# Nanobody substitutions against the head-to-tail stopper

The nanobody covers a broad surface of its target, the head-to-tail stopper: a helical face rich in charged side chains, several exposed strands, and loops bearing tyrosines and lysines. All structures here are computed, and each substitution's effect is estimated from the modelled interface rather than measured.

Target sequence: MARKGYNIRLVCAESGCNYTTYTTADTRREETDIRRRYAEKPYRCVRHTHPEEVLSGTNRERSTVLVAGKSEKYPHLDHLYWGKGPGFVSGPGFKAYAEDFPEGTKLIISARIELPEAGGSDVG

Starting nanobody: QLQLVESGGGLVQAGGSMRLSCAASGSISNDIMGWHRQAPGKQRELVAAIYPVGTYYDDSVKGRFTISRDNTKNTVYLQMNSLKVEDTAVYYCAREGGFWDDDDYWGQGTQVTVSS

Backbone model:
Amino acid sequence: MARKGYNIRLVCAESGCNYTTYTTADTRREETDIRRRYAEKPYRCVRHTHPEEVLSGTNRERSTVLVAGKSEKYPHLDHLYWGKGPGFVSGPGFKAYAEDFPEGTKLIISARIELPEAGGSDVG
Amino acid sequence: QLQLVESGGGLVQAGGSMRLSCAASGSISNDIMGWHRQAPGKQRELVAAIYPVGTYYDDSVKGRFTISRDNTKNTVYLQMNSLKVEDTAVYYCAREGGFWDDDDYWGQGTQVTVSS
Repeated sequence: MARKGYNIRLVCAESGCNYTTYTTADTRREETDIRRRYAEKPYRCVRHTHPEEVLSGTNRERSTVLVAGKSEKYPHLDHLYWGKGPGFVSGPGFKAYAEDFPEGTKLIISARIELPEAGGSDVG
Repeated sequence: QLQLVESGGGLVQAGGSMRLSCAASGSISNDIMGWHRQAPGKQRELVAAIYPVGTYYDDSVKGRFTISRDNTKNTVYLQMNSLKVEDTAVYYCAREGGFWDDDDYWGQGTQVTVSS
């Protein structure tokens, strides 16, 4: 039987935002530490910390290029990573592991929102 | 945004053991996660790292420290055994950037003090 922990609900502190996530603690001491830190620096979701990265009706396209390379921060790791992030990229309908490609390979990722066209024929 | 919170530090006698934890506010399963430490008057140094298919340890802690991860709890651990006075430092949890961002995230740190 797995040891029970403490689930800690985090609600975005921005007024009017109700985005919610969770973190966990294994012990009461850890729960107390976590709650104190979030009291000092409240949780805020990505809409409010990095709004430029969130696609919307007025920010409808974003592209990035990730290059397969070794980690600069952890140079002893014998593994390729996309940019400074994870060793693989997972998105809707695909996965790509940087280690499956030569060093220097570019993974180009783009997302674009296409709003429905307004109007149409009224037949009824 | 991902936030990291360390806990578990404190005072311990030399030769003792201590476990640090780093609770994340989101998934870390595909990330490089690391523990760093900074002793008074010294530069912050990498102690251990965990990535999807392996681990890394600084020579000064090999055989004594173990990094691990529980992806269902989004938590990274550092089990520290056979502690020495030289291990006294503030220990920081850190993350490489994720998808769409390259920012490293650091926790606030937890103090570990090893007394002789």

Numbering runs sequentially along each chain, not by an antibody scheme. Target residues are marked as such, and all others are the binder's. Each round is compared with the parent sequence, the best design so far, and only improvements are carried forward.

## Round 1: Ala94Tyr, Gly97Gln, Trp100Asp

What follows from enlarging two CDR3 residues and making a third acidic?

Prediction: Binding is less likely, by the model. Trp100 originally rests against target Arg62, Thr64 and Ile109, while Ala94 and Gly97 hardly reach the target. The variant cannot be placed reliably, so the cause stays open.

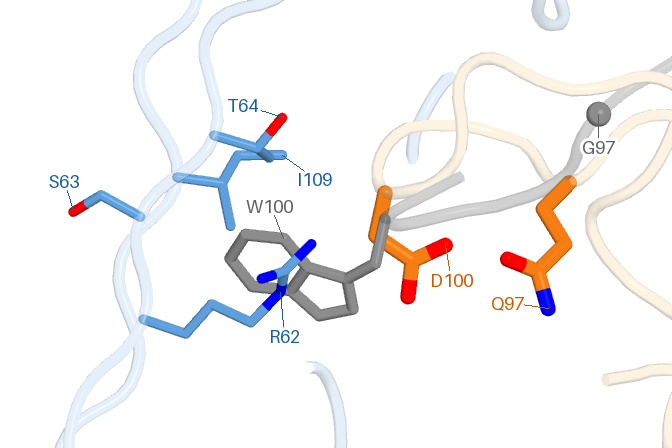
Trp100Asp and Gly97Gln, with old side chains in gray, new ones in orange, and target Arg62, Thr64 and Ile109 in blue. Throughout, dashed lines are the polar contacts of just the one model drawn; the text counts only contacts that most of the models share.

## Round 2: Asn30Ser

Does a shorter polar residue in CDR1 matter?

Prediction: Modelled affinity is about the same. Either side chain only grazes target Pro86 and Phe88, suggesting that little depends on it here.

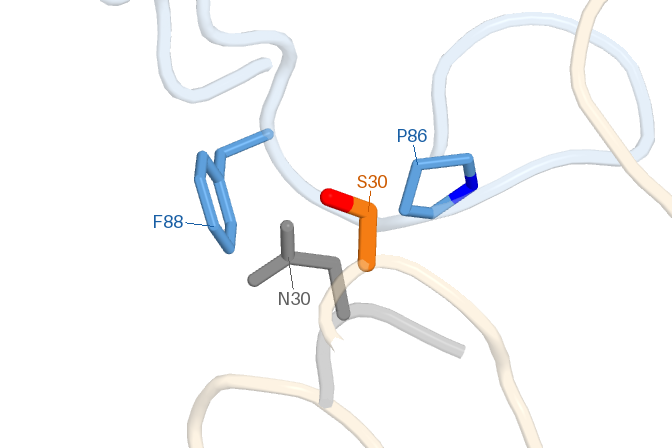
Asn30Ser beside target Pro86 and Phe88.

## Round 3: Ala94Gln, Glu96Tyr

How do larger, neutral residues fare at the base of CDR3?

Prediction: Computed affinity decreases. The parent's Glu96 hydrogen-bonds to target Ser71 and lies against target Lys73, Tyr74 and Lys84. Removing an acid between lysines may be costly, but the variant's pose is uncertain and neither substitution is isolated.

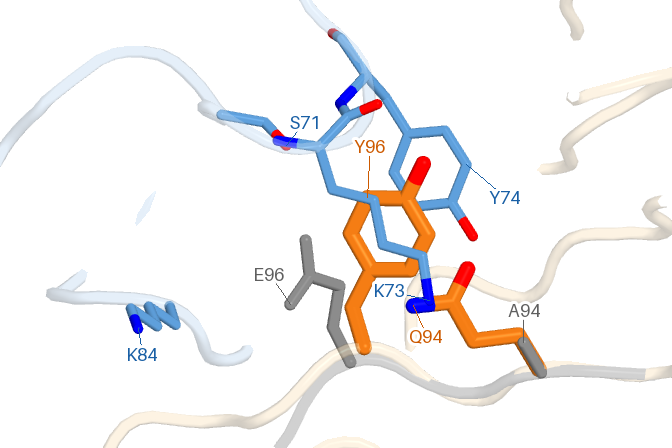
Glu96Tyr and Ala94Gln laid onto the parent's pose, near target Ser71, Lys73, Tyr74 and Lys84.

## Round 4: Trp100Phe

What does a smaller aromatic ring do in CDR3?

Prediction: Binding is about as likely as before, by the model. Phenylalanine keeps contact with target Thr64 but gives up target Arg62 and Ile109, which appear dispensable as its partners.

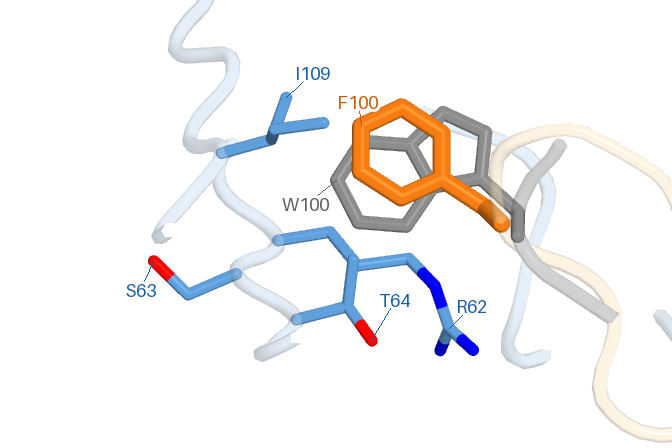
Trp100Phe beside target Arg62, Thor64 and Ile109.

## Round 5: Ile32Arg, Glu96Arg

How does the target receive arginines in CDR1 and CDR3?

Prediction: Modelled affinity decreases sharply. In the parent, Ile32 sits against target Tyr74 and Tyr81, and Glu96 against target Lys73 and Lys84. Crowding or charge repulsion is plausible, though no dependable pose shows either.

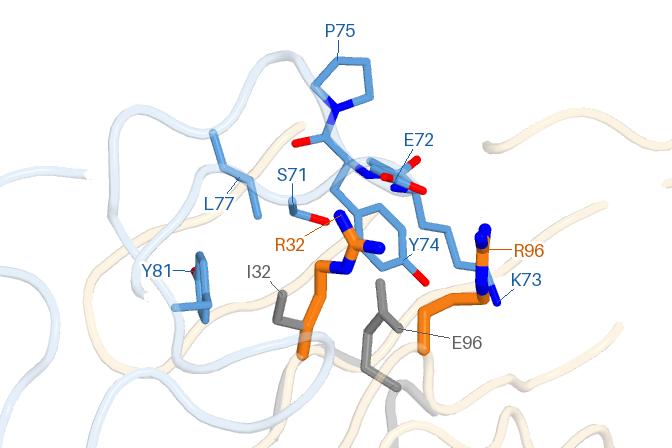
Glu96Arg and Ile32Arg laid onto the parent's pose, near target Lys73, Tyr74 and Tyr81.

## Round 6: Trp100Gln

What if position 100 has no ring at all?

Prediction: Computed affinity holds roughly steady. Glutamine makes no lasting contact in place of tryptophan's with target Arg62, Thr64 and Ile109. Despite its size, Trp100 seems to contribute little to this parent.

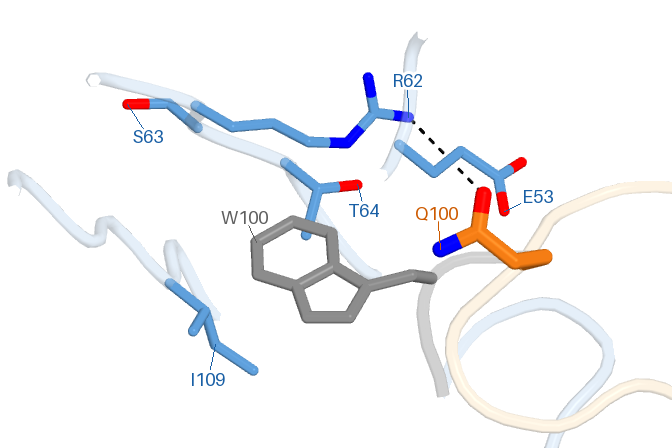
Trp100Gln near target Glu53, Arg62, Thr64 and Ile109.

## Round 7: Tyr51Phe

What does removing a hydroxyl from CDR2 do?

Prediction: The model makes binding more likely, and Phe51 joins the parent sequence. Tyrosine touches target Leu77 and His79, whereas phenylalanine settles among target Tyr74, Leu77 and Tyr81. The less polar ring may fit this cluster better. Glu96 also gains a salt bridge to target Lys73.

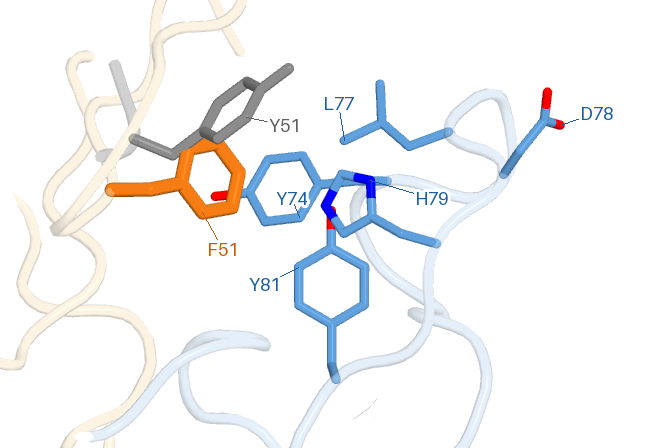
Tyr51Phe among target Tyr74, Leu77, His79 and Tyr81.

## Round 8: Asn30Ser, Phe51Asp

What happens when that ring becomes an acid and position 30 shortens?

Prediction: Expected affinity is essentially unchanged. Asp51 loses target Tyr74 and Leu77 but hydrogen-bonds to target Tyr81, perhaps compensating for the lost packing. Ser30 trades the bond Asn30 now makes to the backbone of target Ser90 for contact with target Phe88.

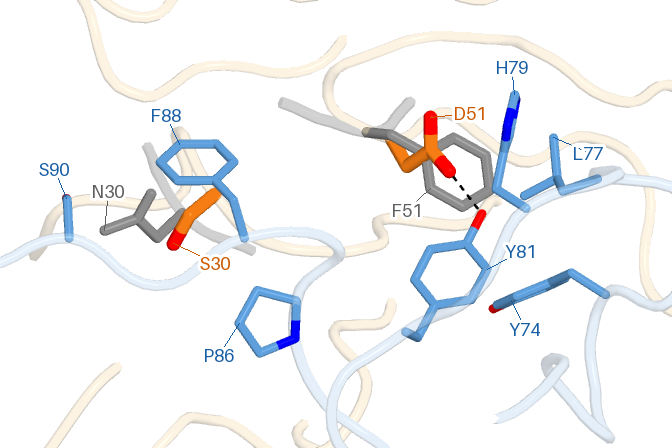
Phe51Asp and Asn30Ser with target Tyr74, Tyr81, Phe88 and Ser90.

## Round 9: Asp104Tyr

How does tyrosine compare with aspartate late in CDR3?

Prediction: Modelled affinity decreases. A salt bridge to target Lys73 becomes a hydrogen bond with packing, suggesting that the lysine prefers a charged partner. The backbone of Ala24 also loses its bond to target Thr23.

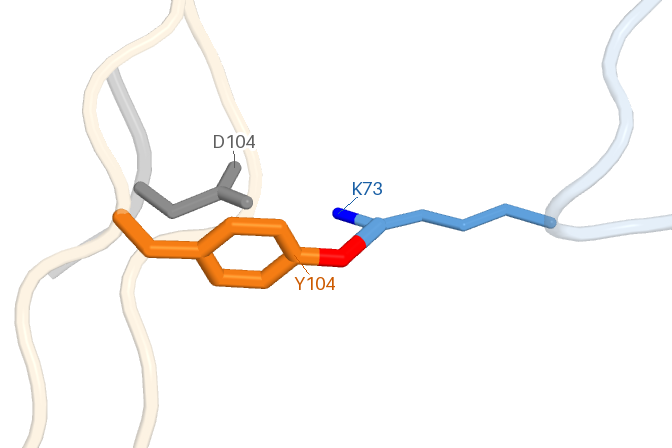
Asp104Tyr beside target Lys73.

## Round 10: Ile32Leu, Pro52Met

Does the shape of nonpolar residues in CDR1 and CDR2 matter?

Prediction: This variant is less likely to bind, by the model. Leu32 keeps target Tyr74 but loses target Tyr81, Gly85 and Pro86. Met52 retains target Pro86 and adds target Phe88. The loss of isoleucine's fit or of proline's rigidity could be responsible.

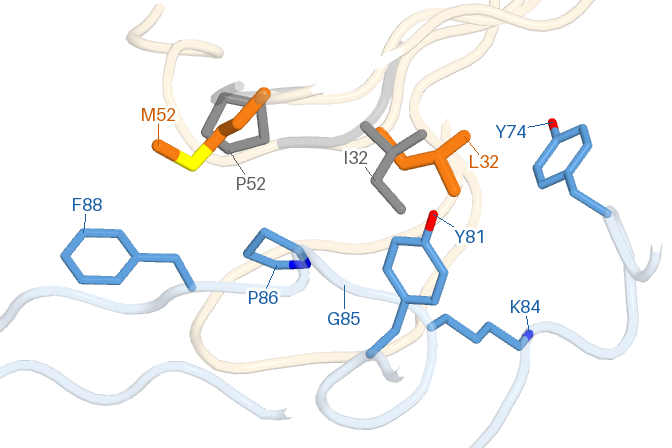
Ile32Leu and Pro52Met with target Tyr74, Tyr81, Pro86 and Phe88.

## Round 11: Asn30Ser, Asp31Tyr, Tyr56His

What comes of changing two CDR1 neighbors and a CDR2 ring?

Prediction: Computed affinity increases, and all three substitutions are carried forward. Local contacts do not explain why: Ser30 loses the bond to target Ser90, Tyr31 merely brushes target Pro86 where aspartate had no stable partner, and His56 bonds to target His76 as tyrosine did. The gain may be indirect, since Glu96 regains target Tyr74 and the Phe99 backbone bonds to target Thr64.

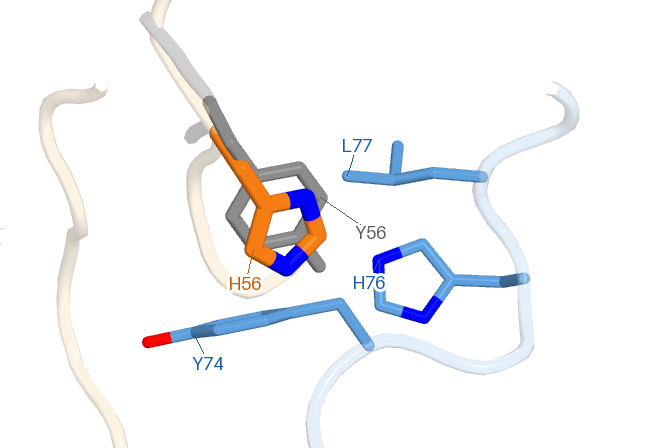
Tyr56His beside target Tyr74, His76 and Leu77.

## Round 12: Phe51Tyr

How does the hydroxyl fare in this new background?

Prediction: Modelled affinity goes down. The ring exchanges target Tyr74 for target His79, and Glu96 loses its salt bridge to target Lys73. This mirrors round 7 and supports a preference for phenylalanine over tyrosine.

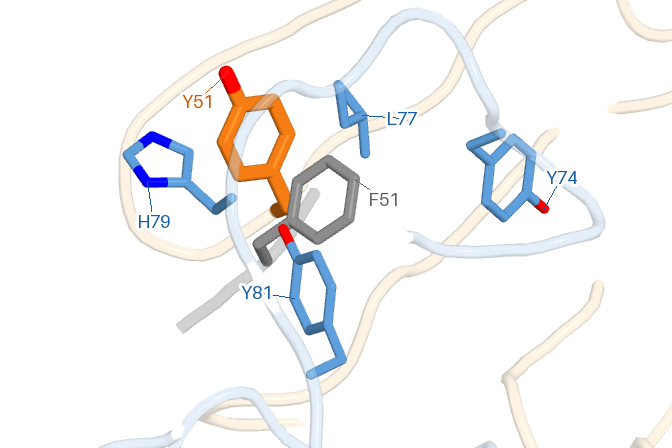
Phe51Tyr among target Tyr74, Leu77, His79 and Tyr81.

## Round 13: Pro52Ala, Gly98His, Trp100Asp

What if CDR2 loses its proline while CDR3 gains a histidine and an acid?

Prediction: Binding becomes far less likely in the model. Ala52 lets go of target Pro86, and Asp100 leaves the strands around target Arg62 and Ile109. Where glycine only skimmed the surface, His98 presses on target Tyr81 and Lys84 and bonds to the backbone of target Gly85. The pose shifts, possibly to accommodate that bulk, but no single substitution can be blamed.

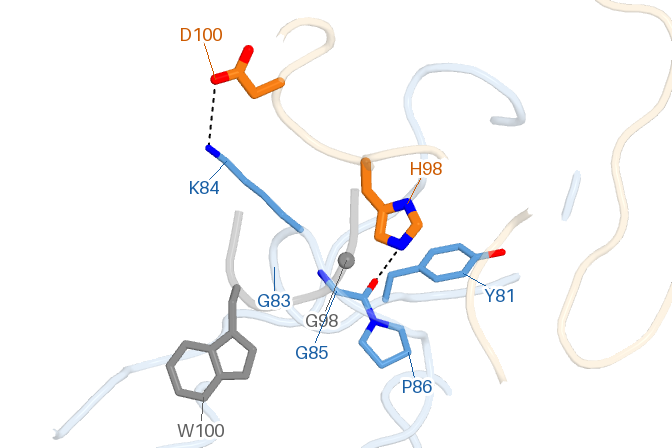
Gly98His and Trp100Asp, with the old binder laid onto the new pose, and target Tyr81, Lys84 and Gly85.

## Round 14: Ser30Asn, Gly97Pro

What results from restoring asparagine in CDR1 and putting proline in CDR3?

Prediction: Expected affinity increases, and both enter the parent sequence. Asn30 recovers its hydrogen bond to the backbone of target Ser90. Pro97, like glycine, scarcely meets target Lys84 and Gly85, but it may stiffen the loop, where Phe99 gains contact with target Trp82 and Pro86. Either substitution, or both, could account for the gain.

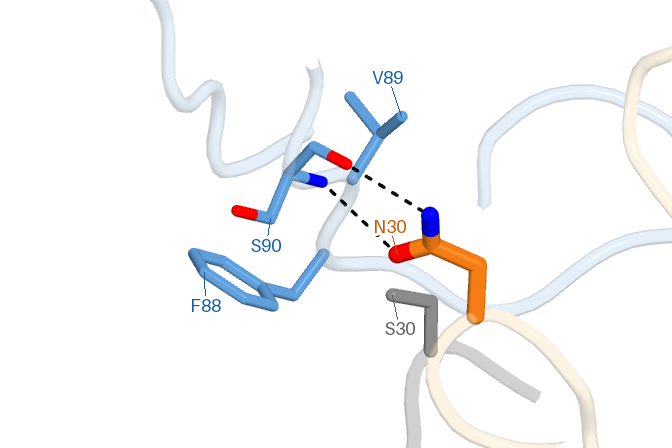
Ser30Asn beside target Phe88, Val89 and Ser90.

## Round 15: His56Tyr, Pro97Leu

How do tyrosine in CDR2 and leucine in CDR3 behave together?

Prediction: Computed affinity falls steeply. Position 56 moves from target Tyr74 to target His76, and Leu97 leans on target Lys84. Asn30 loses its bond to target Ser90 and Pro52 its contact with target Pro86, suggesting a disturbance across the loops.

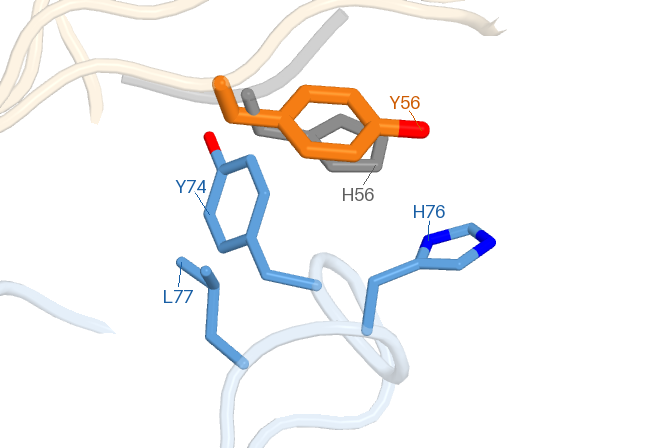
His56Tyr beside target Tyr74, His76 and Leu77.

## Round 16: Asn30Asp, Pro52Leu, Trp100Phe

What is the effect of one substitution in each CDR?

Prediction: By the model, binding is less likely. Asp30 lacks the bond to target Ser90, Leu52 keeps target Phe88 but loses target Pro86, and Phe100 loses target Ile109 and the backbone bond to target Arg62. Trp100Phe was neutral in an earlier parent, which tentatively points to the other two.

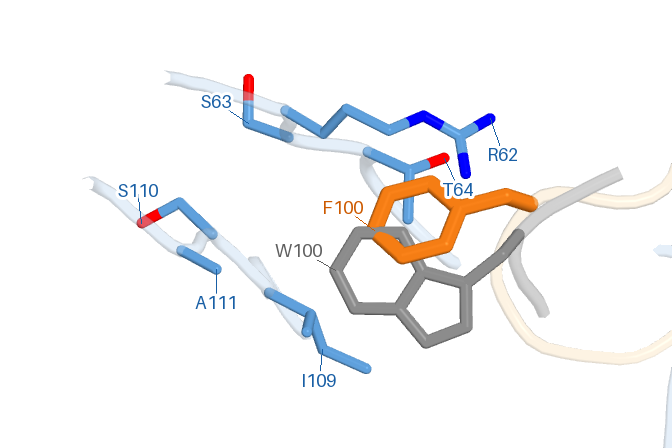
Trp100Phe beside target Arg62, Ser63, Thr64 and Ile109.

## Round 17: Phe51Lys

What does a positive charge do at position 51?

Prediction: There is a large decrease in modelled affinity. Lysine hydrogen-bonds to target His79 but abandons target Tyr74, Leu77 and Tyr81. Aspartate kept a hold on that cluster in round 8, which may explain why it was tolerated.

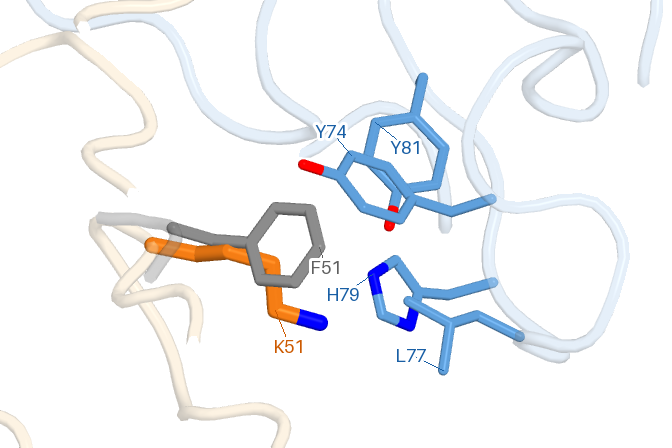
Phe51Lys among target Tyr74, Leu77, His79 and Tyr81.

## Round 18: Glu96Phe, Phe99Tyr, Trp100His

How does CDR3 respond to a different set of rings?

Prediction: The variant is much less likely to bind, by the model. Phe96 still touches target Lys73 and Tyr74 but cannot make glutamate's salt bridge or hydrogen bond. Tyr99 keeps only target Leu66 and Val89, losing target Thr64, Trp82, Gly85 and Pro86, and His100 is almost detached. These losses cannot be weighed separately.

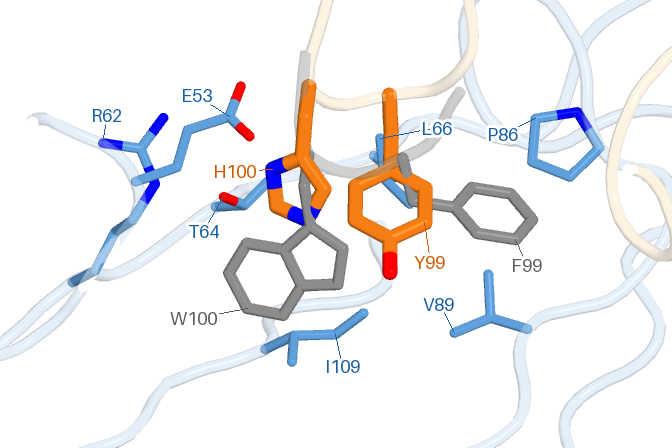
Phe99Tyr and Trp100His with target Arg62, Thr64, Leu66 and Val89.

## Round 19: Tyr31Trp, Glu96Trp

What do tryptophans bring to CDR1 and CDR3?

Prediction: Computed affinity decreases greatly. Trp31 loses tyrosine's faint contact with target Pro86. Trp96 lies against target Tyr74, Leu77 and Tyr81, but this packing apparently cannot replace the salt bridge to target Lys73.

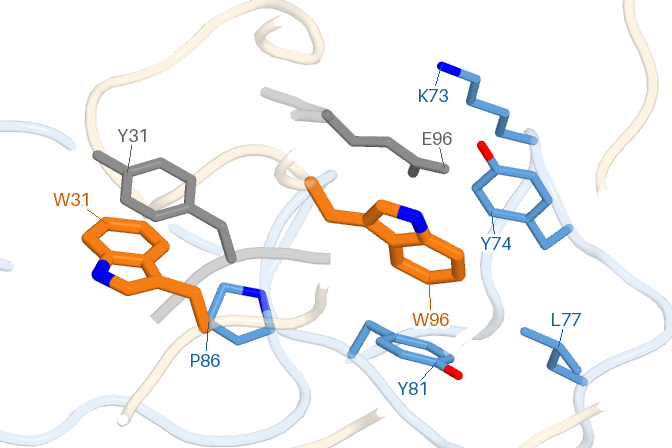
Glu96Trp and Tyr31Trp with target Lys73, Tyr74, Tyr81 and Pro86.

## The resulting design

The best design is that of round 14, which differs from the start by Asp31Tyr, Tyr51Phe, Tyr56His and Gly97Pro. It is predicted to be far more likely to bind than the start, with moderate confidence in its interface.

Final sequence: QLQLVESGGGLVQAGGSMRLSCAASGSISNYIMGWHRQAPGKQRELVAAIFPVGTHYDDSVKGRFTISRDNTKNTVYLQMNSLKVEDTAVYYCAREPGFWDDDDYWGQGTQVTVSS

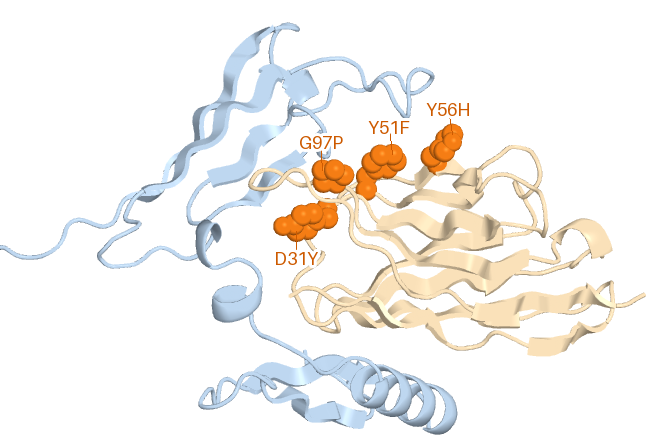
The final complex, with the target pale blue, the binder pale orange, and Tyr31, Phe51, His56 and Pro97 as orange spheres.

## What this target wants from a binder

The predictions favor acids near target Lys73. Replacing Asp104 with tyrosine is unfavorable, as is every variant lacking Glu96, although that residue never changes alone. Against target Tyr74, Leu77 and Tyr81 they favor Phe51, with aspartate tolerated alongside Ser30.

Combined substitutions give less direct support to compact nonpolar Ile32 and Pro52 near target Pro86, His56 beside target Tyr74, a rigid Pro97, and Phe99 against target Leu66, Trp82 and Val89. Asn30 offers a hydrogen bond, though serine is tolerated, and position 100 accepts phenylalanine or glutamine in the starting design. Framework residues, including Gln3, Val5 and Ser7, cover the target's helical face, but their preferences are untested.

The predictions argue against lysine or tyrosine at position 51 and, more tentatively, against aromatic or positive residues at 96, added bulk at 94 or 98, and replacing either proline.